The target is a bacterial PUA domain-containing protein: MKGGKSLLPSGIKDVDGSFDAGEVVHCVDGRGMEFARGMVNYSSAEIKRIKGLKSSELEGVLGYKVYDEVIHRDNLVVL

The starting binder is a nanobody, numbered sequentially: QVQLVESGGGSVQPGESLRLSCQASGRSFSRLSMAWYRQAPGKQRELVARINPFGNTKYGDSAWGRFTISRDNTRNTVYLQMTSLNVEDTAVYYCNGAILSVGNPSPRGDYWGRGTQVTVSS

A model of the two together, with the target as the first chain:
């Protein structure tokens, strides 16, 4: 059943592995438990640079902003 | 714990082909993004090819058009088919596996093999 919020940069403490935008990744909560899977709008390298930031700060760091979210709720499957 | 063991390396002449294999032991192979990296003497380790759990691939600049990555989830094996080898392909080739994650992931999910030597010389 679909439900939940998009994954924003501010909700990310870290990234594991190497991947491009458009890949499906595991989403892990503060207890270390996988709670969702979803398609990322940014590469792992981009996410490492923007993790913890507000969406308004992304362009300043990356030099561009295409999406507010790292994973949009429509592309996120809650487990 | 996943262990990765590479095989298929060796010495060949320019223009020849080799197929590298990487066998994973342990569970969760089908969830891993698998990759081949290489490191030539005096150079930094570089990506050769990567294949995610869904079959999507990416190739490093040095591999395009000549190398093919594939995976067999029933045999827990990833392959690198190398063709048209040249002297610049001489390196130790490493198998890598990772569960891709974001959020608050556990410490390091990367697994690395010990490497297999590929030598191309006339």
């Amino acid at each position: 059943m679909k439900g939940g919020k998009s994954l924003l940069p501010s909700g990310i403490k870290d990234v594991d592995g190497s991947f491009d935008a458009g890949e499906v990744v595991h989403c892990v909560d503060g207890r270390g438990m996988e709670f969702a899977r979803g398609m990322v709008n940014y590469s792992s390298a981009e996410i490492k640079r923007i993790k913890g930031l507000k969406s308004s700060e992304l362009e300043g760091v990356l030099g561009y902003k295409v999406y507010d979210e790292v994973i949009h709720r429509d592309n996120l499957v809650v487990l | 714990q996943v262990q990765l063991v590479e095989s298929g390396g060796g010495s060949v002449q320019p223009g020849e082909s080799l197929r590298l294999s990487c066998q994973a032991s342990g569970r969760s192979f089908s969830r891993l993004s698998m990759a081949w990296y290489r490191q030539a003497p005096g150079k930094q380790r570089e990506l050769v090819a990567r294949i995610n759990p869904f079959g999507n691939t990416k190739y490093g600049d040095s591999a395009w058009g000549r190398f093919t990555i594939s995976r067999d989830n029933t045999r827990n094996t990833v392959y690198l088919q190398m063709t048209s080898l040249n002297v610049e392909d001489t390196a130790v080739y490493y198998c890598n596996g990772a569960i891709l994650s974001v959020g608050n992931p556990s410490p390091r999910g990367d697994y690395w093999g010990r490497g297999t030597q590929v030598t191309v010389s006339s």

All structures and shifts in binding described here are computed, not measured.

Problem: Binder N56 has no steady contact, A98 grazes target G17, and N104 lies against target K13 and G30, pairing backbones with V28. What does N56Q+A98N+N104D do to binding?

Solution: It improves predicted binding and becomes the incumbent. Q56 hydrogen-bonds to the backbone of target G22 and V24, while the other two positions keep similar contacts and binder R31 loses its salt bridge to target E34. Glutamine's reach may help, but this variant cannot apportion credit.

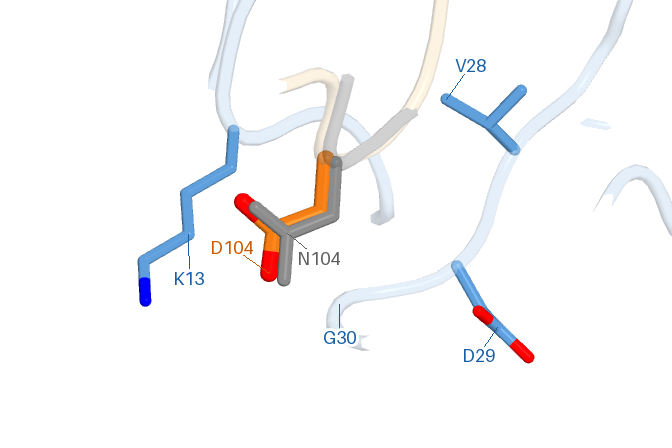
N104D is shown with the old side chain gray, the new one orange, and target K13, V28, D29 and G30 blue. Each close-up shows one of several predicted models, with close polar atoms joined by dashes; the discussion ignores those that don't recur across predictions.

Problem: Binder P105 rests against target D14, V15, D16 and V28. Verdict on P105L?

Solution: Detrimental, by prediction. Leucine only skims the target, suggesting that proline's rigid ring seats this stretch of CDR3 better.

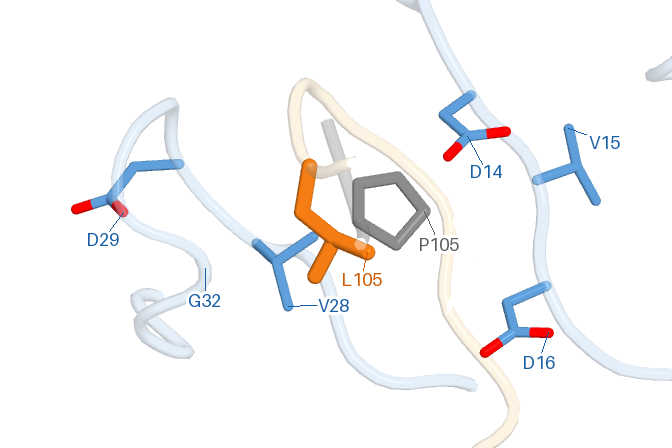
P105L is shown with target D14, V15, D16 and V28.

Problem: Binder G103 makes backbone hydrogen bonds with target K13 and D14. How does G103L affect the favourability of binding?

Solution: Predicted favourability drops sharply. The variant cannot be placed reliably, so no contacts explain why; perhaps the loop needs glycine's flexibility or small size.

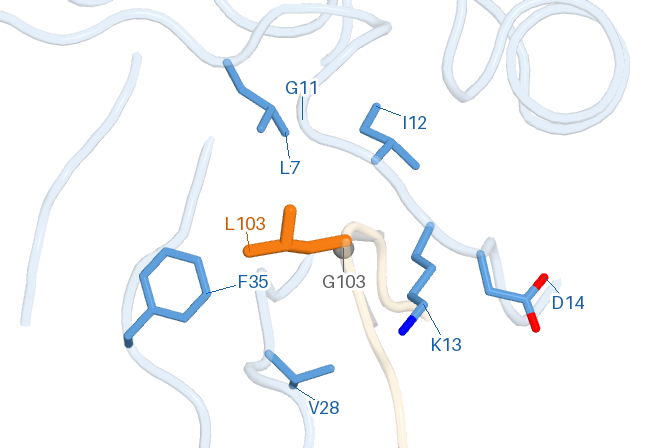
G103L is shown with target L7, I12, K13 and D14.

Problem: Binder L100 touches target G17, F19 and V25 and pairs backbones with H26. Which way does affinity move with L100A?

Solution: Upward in the prediction, and the change is kept. Alanine retains target F19 and the H26 bond, while binder V102 now also reaches F19. The backbone pairing may matter more than leucine's extra packing.

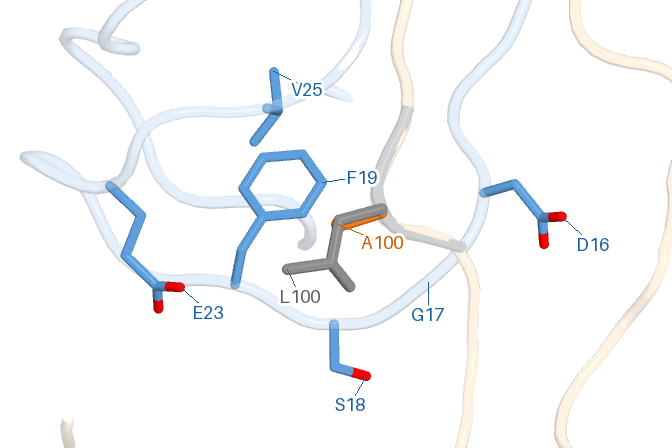
L100A is shown with target G17, F19 and V25.

Problem: Binder N52 hydrogen-bonds to target E23, and I99 leans on target H26. Is binding stronger or weaker with N52Q+I99F?

Solution: Weaker, as modelled. Q52 still bonds to target E23, but F99 trades H26 for a backbone bond to target G17, and binder R50 loses its salt bridge to target D20. Either change could be responsible.

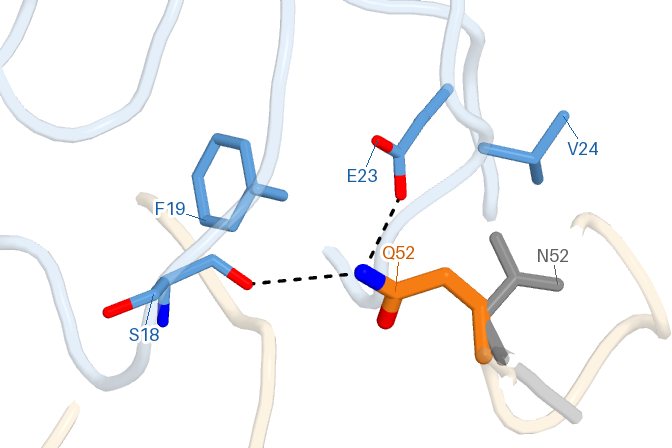
N52Q is shown with target F19, E23 and V24.

Problem: Binder P53 only brushes target H26. What does P53S do to binding?

Solution: It improves predicted binding and is carried forward. Serine hydrogen-bonds to target H26, which proline's side chain cannot do, and this probably explains the gain.

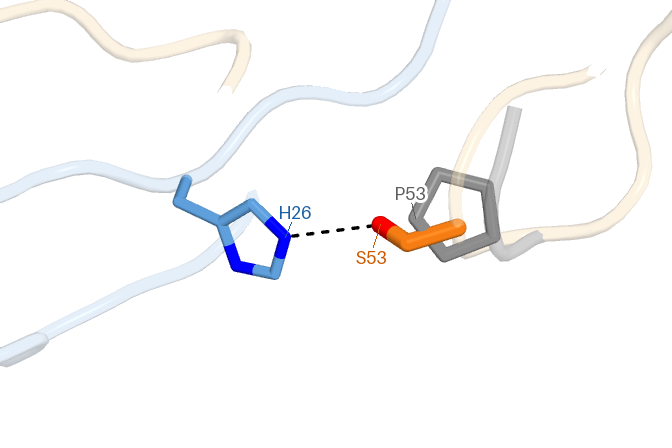
P53S is shown with target H26.

Problem: Binder R50 forms salt bridges with target D20 and E23. Verdict on R50Q?

Solution: Detrimental to computed binding. Glutamine offers only a hydrogen bond to target E23, so this acidic patch appears to prefer a positive partner.

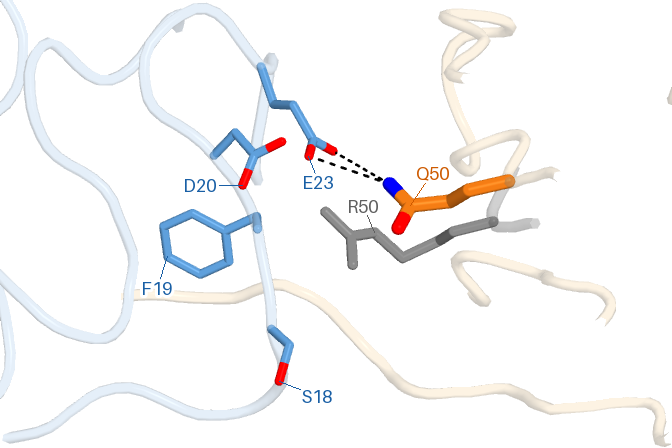
R50Q is shown with target D20 and E23.

Problem: Binder F54 covers target V24, V25, H26 and R37, while A100 meets target F19 and H26. How does F54R+A100S affect the favourability of binding?

Solution: It falls steeply in the prediction. R54 holds only target V24, whereas S100 keeps alanine's contacts and adds V25; binder S53 also loses its bond to target H26. Replacing an aromatic ring with a positive charge near target R37 is a plausible cause, though neither change is tested alone.

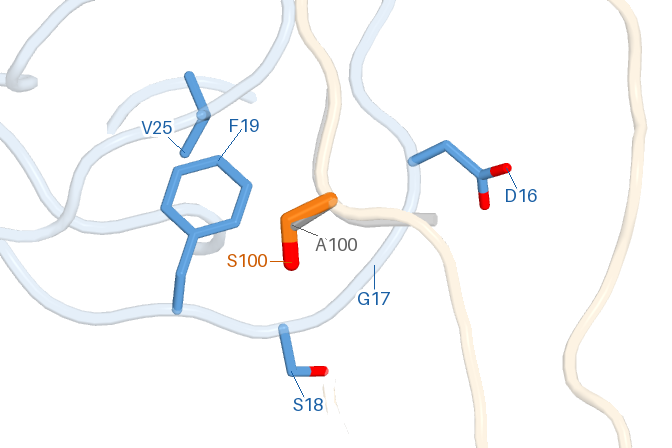
A100S is shown with target G17, F19 and V25.

Problem: Binder I99 now just grazes target D16, G17 and H26, and R108 bonds through its backbone to target D16. Which way does affinity move with I99Y+R108Y?

Solution: Predicted affinity moves upward, and both changes join the incumbent. Y99 settles against target H26, while Y108 makes no lasting contact. Ring packing may contribute, but the two effects are not separated.

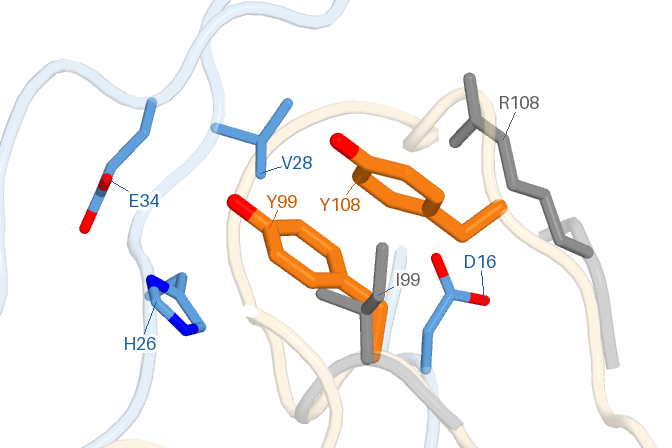
I99Y+R108Y is shown with target D16, H26, V28 and E34.

Problem: Binder V102 nestles among target L7, V15, F19, V25, C27 and I47, pairing backbones with H26 and V28. Stronger or weaker binding with V102T?

Solution: Far weaker by prediction, with no dependable bound structure. Threonine resembles valine in shape, so the likely cost is burying a hydroxyl in a hydrophobic pocket.

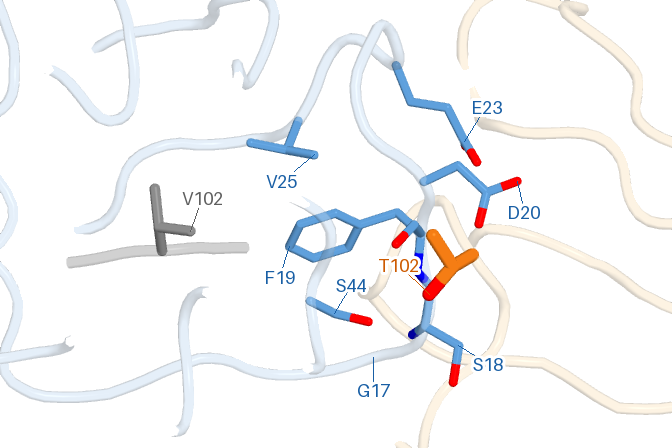
V102T is overlaid on the incumbent's pose, with target F19, V25 and S44.

Problem: Binder R50 bridges to target D20 and E23, and N52 hydrogen-bonds to target E23 and the V24 backbone. What does R50H+N52H do to binding?

Solution: It greatly impairs modelled binding. H50 has no stable partner, and H52 keeps only the bond to target V24. Histidine, shorter and mostly uncharged, probably cannot replace arginine, echoing R50Q, although H52 may share the blame.

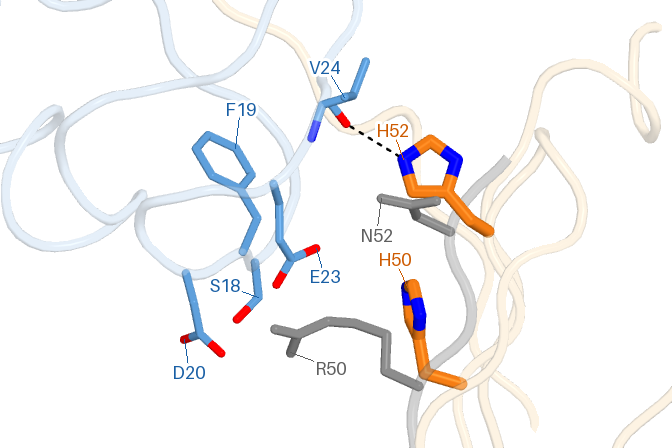
R50H+N52H is shown with target D20, E23 and V24.

Problem: Binder D104 forms a salt bridge with target K13, touches D29 and G30, and pairs backbones with V28. Verdict on D104G?

Solution: Beneficial in the prediction, so it is adopted. Glycine keeps only the bond to target V28; binder P105 shifts from target D14 to G30, and binder S106 gains target D16. The contacts do not readily explain the gain, though a more pliable loop may settle better.

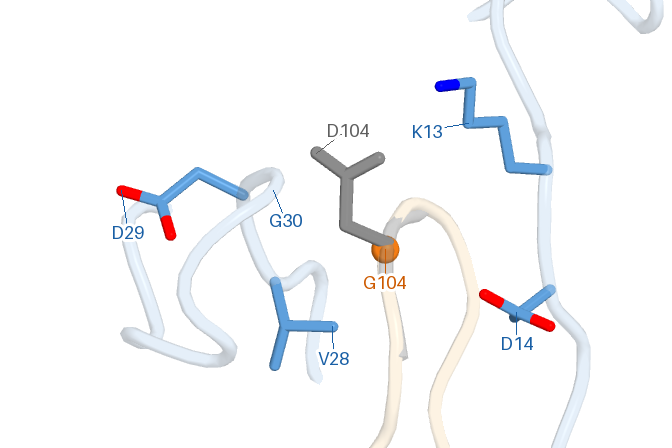
D104G is shown with target K13, V28, D29 and G30.

Problem: Binder K58 forms a salt bridge with target D20. How does K58R affect the favourability of binding?

Solution: Predicted favourability is essentially unaffected, and the incumbent keeps lysine. Arginine adds a salt bridge to target E23 and a bond to the A21 backbone, but lysine may already supply the useful charge.

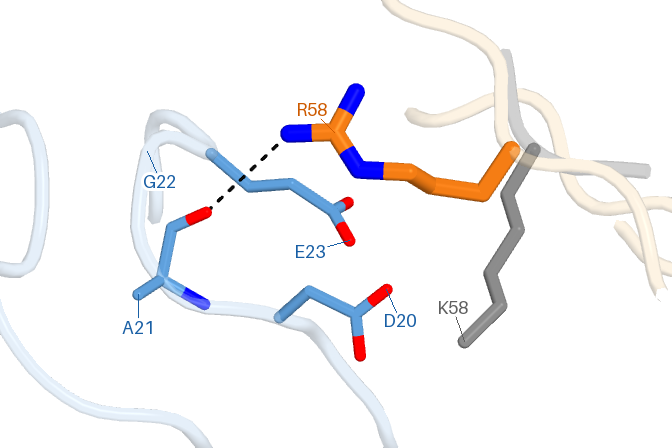
K58R is shown with target D20, A21 and E23.

Problem: Binder Q56 hydrogen-bonds to the backbone of target G22 and V24 and rests on E23. Which way does affinity move with Q56N?

Solution: Downward, as computed. Asparagine, one carbon shorter, loses these contacts. This reversal isolates one change from the first variant and supports the value of glutamine's reach.

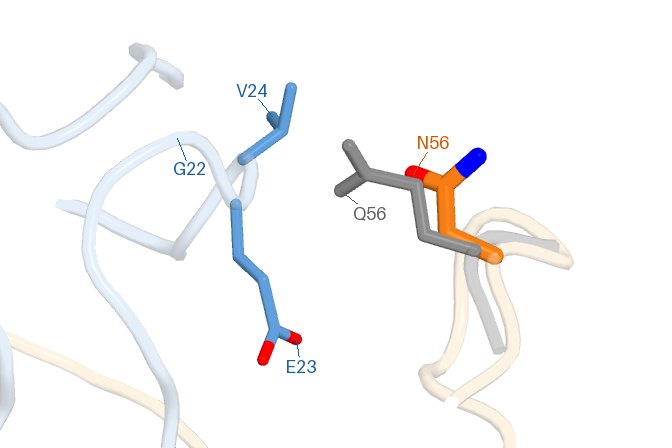
Q56N is shown with target G22, E23 and V24.

Problem: Binder A100 touches target F19 and pairs backbones with H26. Stronger or weaker binding with A100H?

Solution: Neither; predicted binding is about equal, and alanine stays. Histidine adds packing against target G17 and V25 and a bond to the S18 backbone. A larger residue evidently fits, so size alone seems not to explain alanine's advantage over leucine.

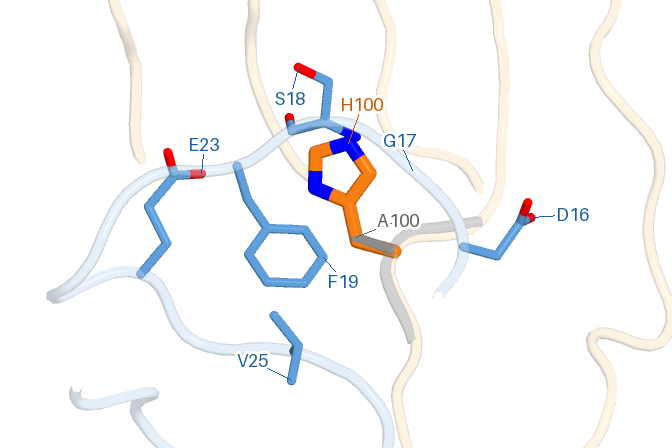
A100H is shown with target G17, S18, F19 and V25.

Problem: Binder S53 hydrogen-bonds to target H26, K58 pairs with target D20, and Y99 lies on target H26 and V28. What does S53N+K58R+Y99R do to binding?

Solution: It severely impairs predicted binding. N53 and R58 keep their partners, but R99 merely brushes target D16 and G17, and binder R31 loses a backbone bond to target H26. Since K58R alone is neutral, losing the tyrosine ring is the likeliest cause, though S53N may contribute.

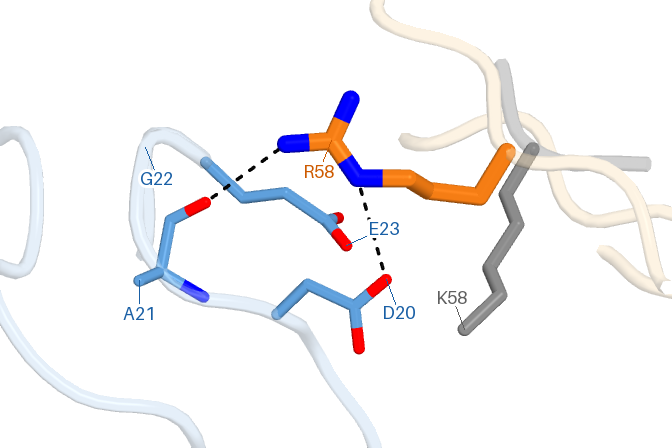
K58R is shown with target D20, A21, G22 and E23.

The best design carries P53S+N56Q+A98N+I99Y+L100A+N104G+R108Y and is predicted to bind far better than the start, with a confidently modelled interface: QVQLVESGGGSVQPGESLRLSCQASGRSFSRLSMAWYRQAPGKQRELVARINSFGQTKYGDSAWGRFTISRDNTRNTVYLQMTSLNVEDTAVYYCNGNYASVGGPSPYGDYWGRGTQVTVSS

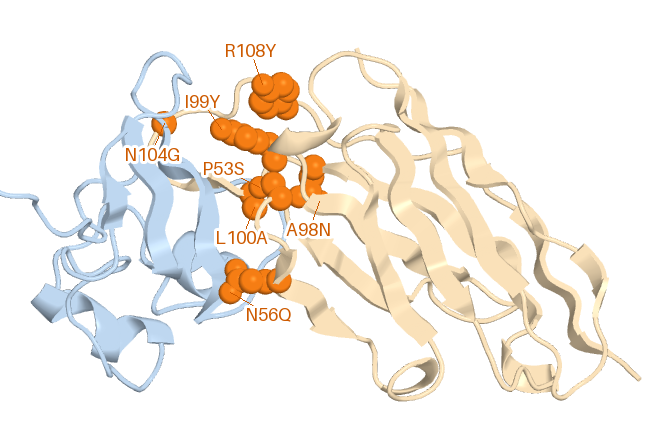
The final complex is shown with the target pale blue, the binder pale orange, and side chains differing from the start as orange spheres.

What does this target want from a binder? The predictions favour a CDR3 whose residues 100 to 104 pair with the backbone of target K13, D14, D16, H26 and V28. Within that loop, they favour hydrophobic V102 in the pocket, glycine at 103 and 104, and proline at 105; alanine suffices at 100.

Around target H26, they favour the binder's hydrogen-bonding S53 and probably its aromatic F54 and Y99, though those rings are tested only alongside other changes. Near target D20 and E23, they favour positive R50, either lysine or arginine at binder position 58, and Q56 long enough to reach the target backbone.

They discourage threonine at 102, leucine at 103 or 105, removing the charge at 50, and shortening 56. Extra contacts alone, as K58R and A100H show, need not improve predicted binding.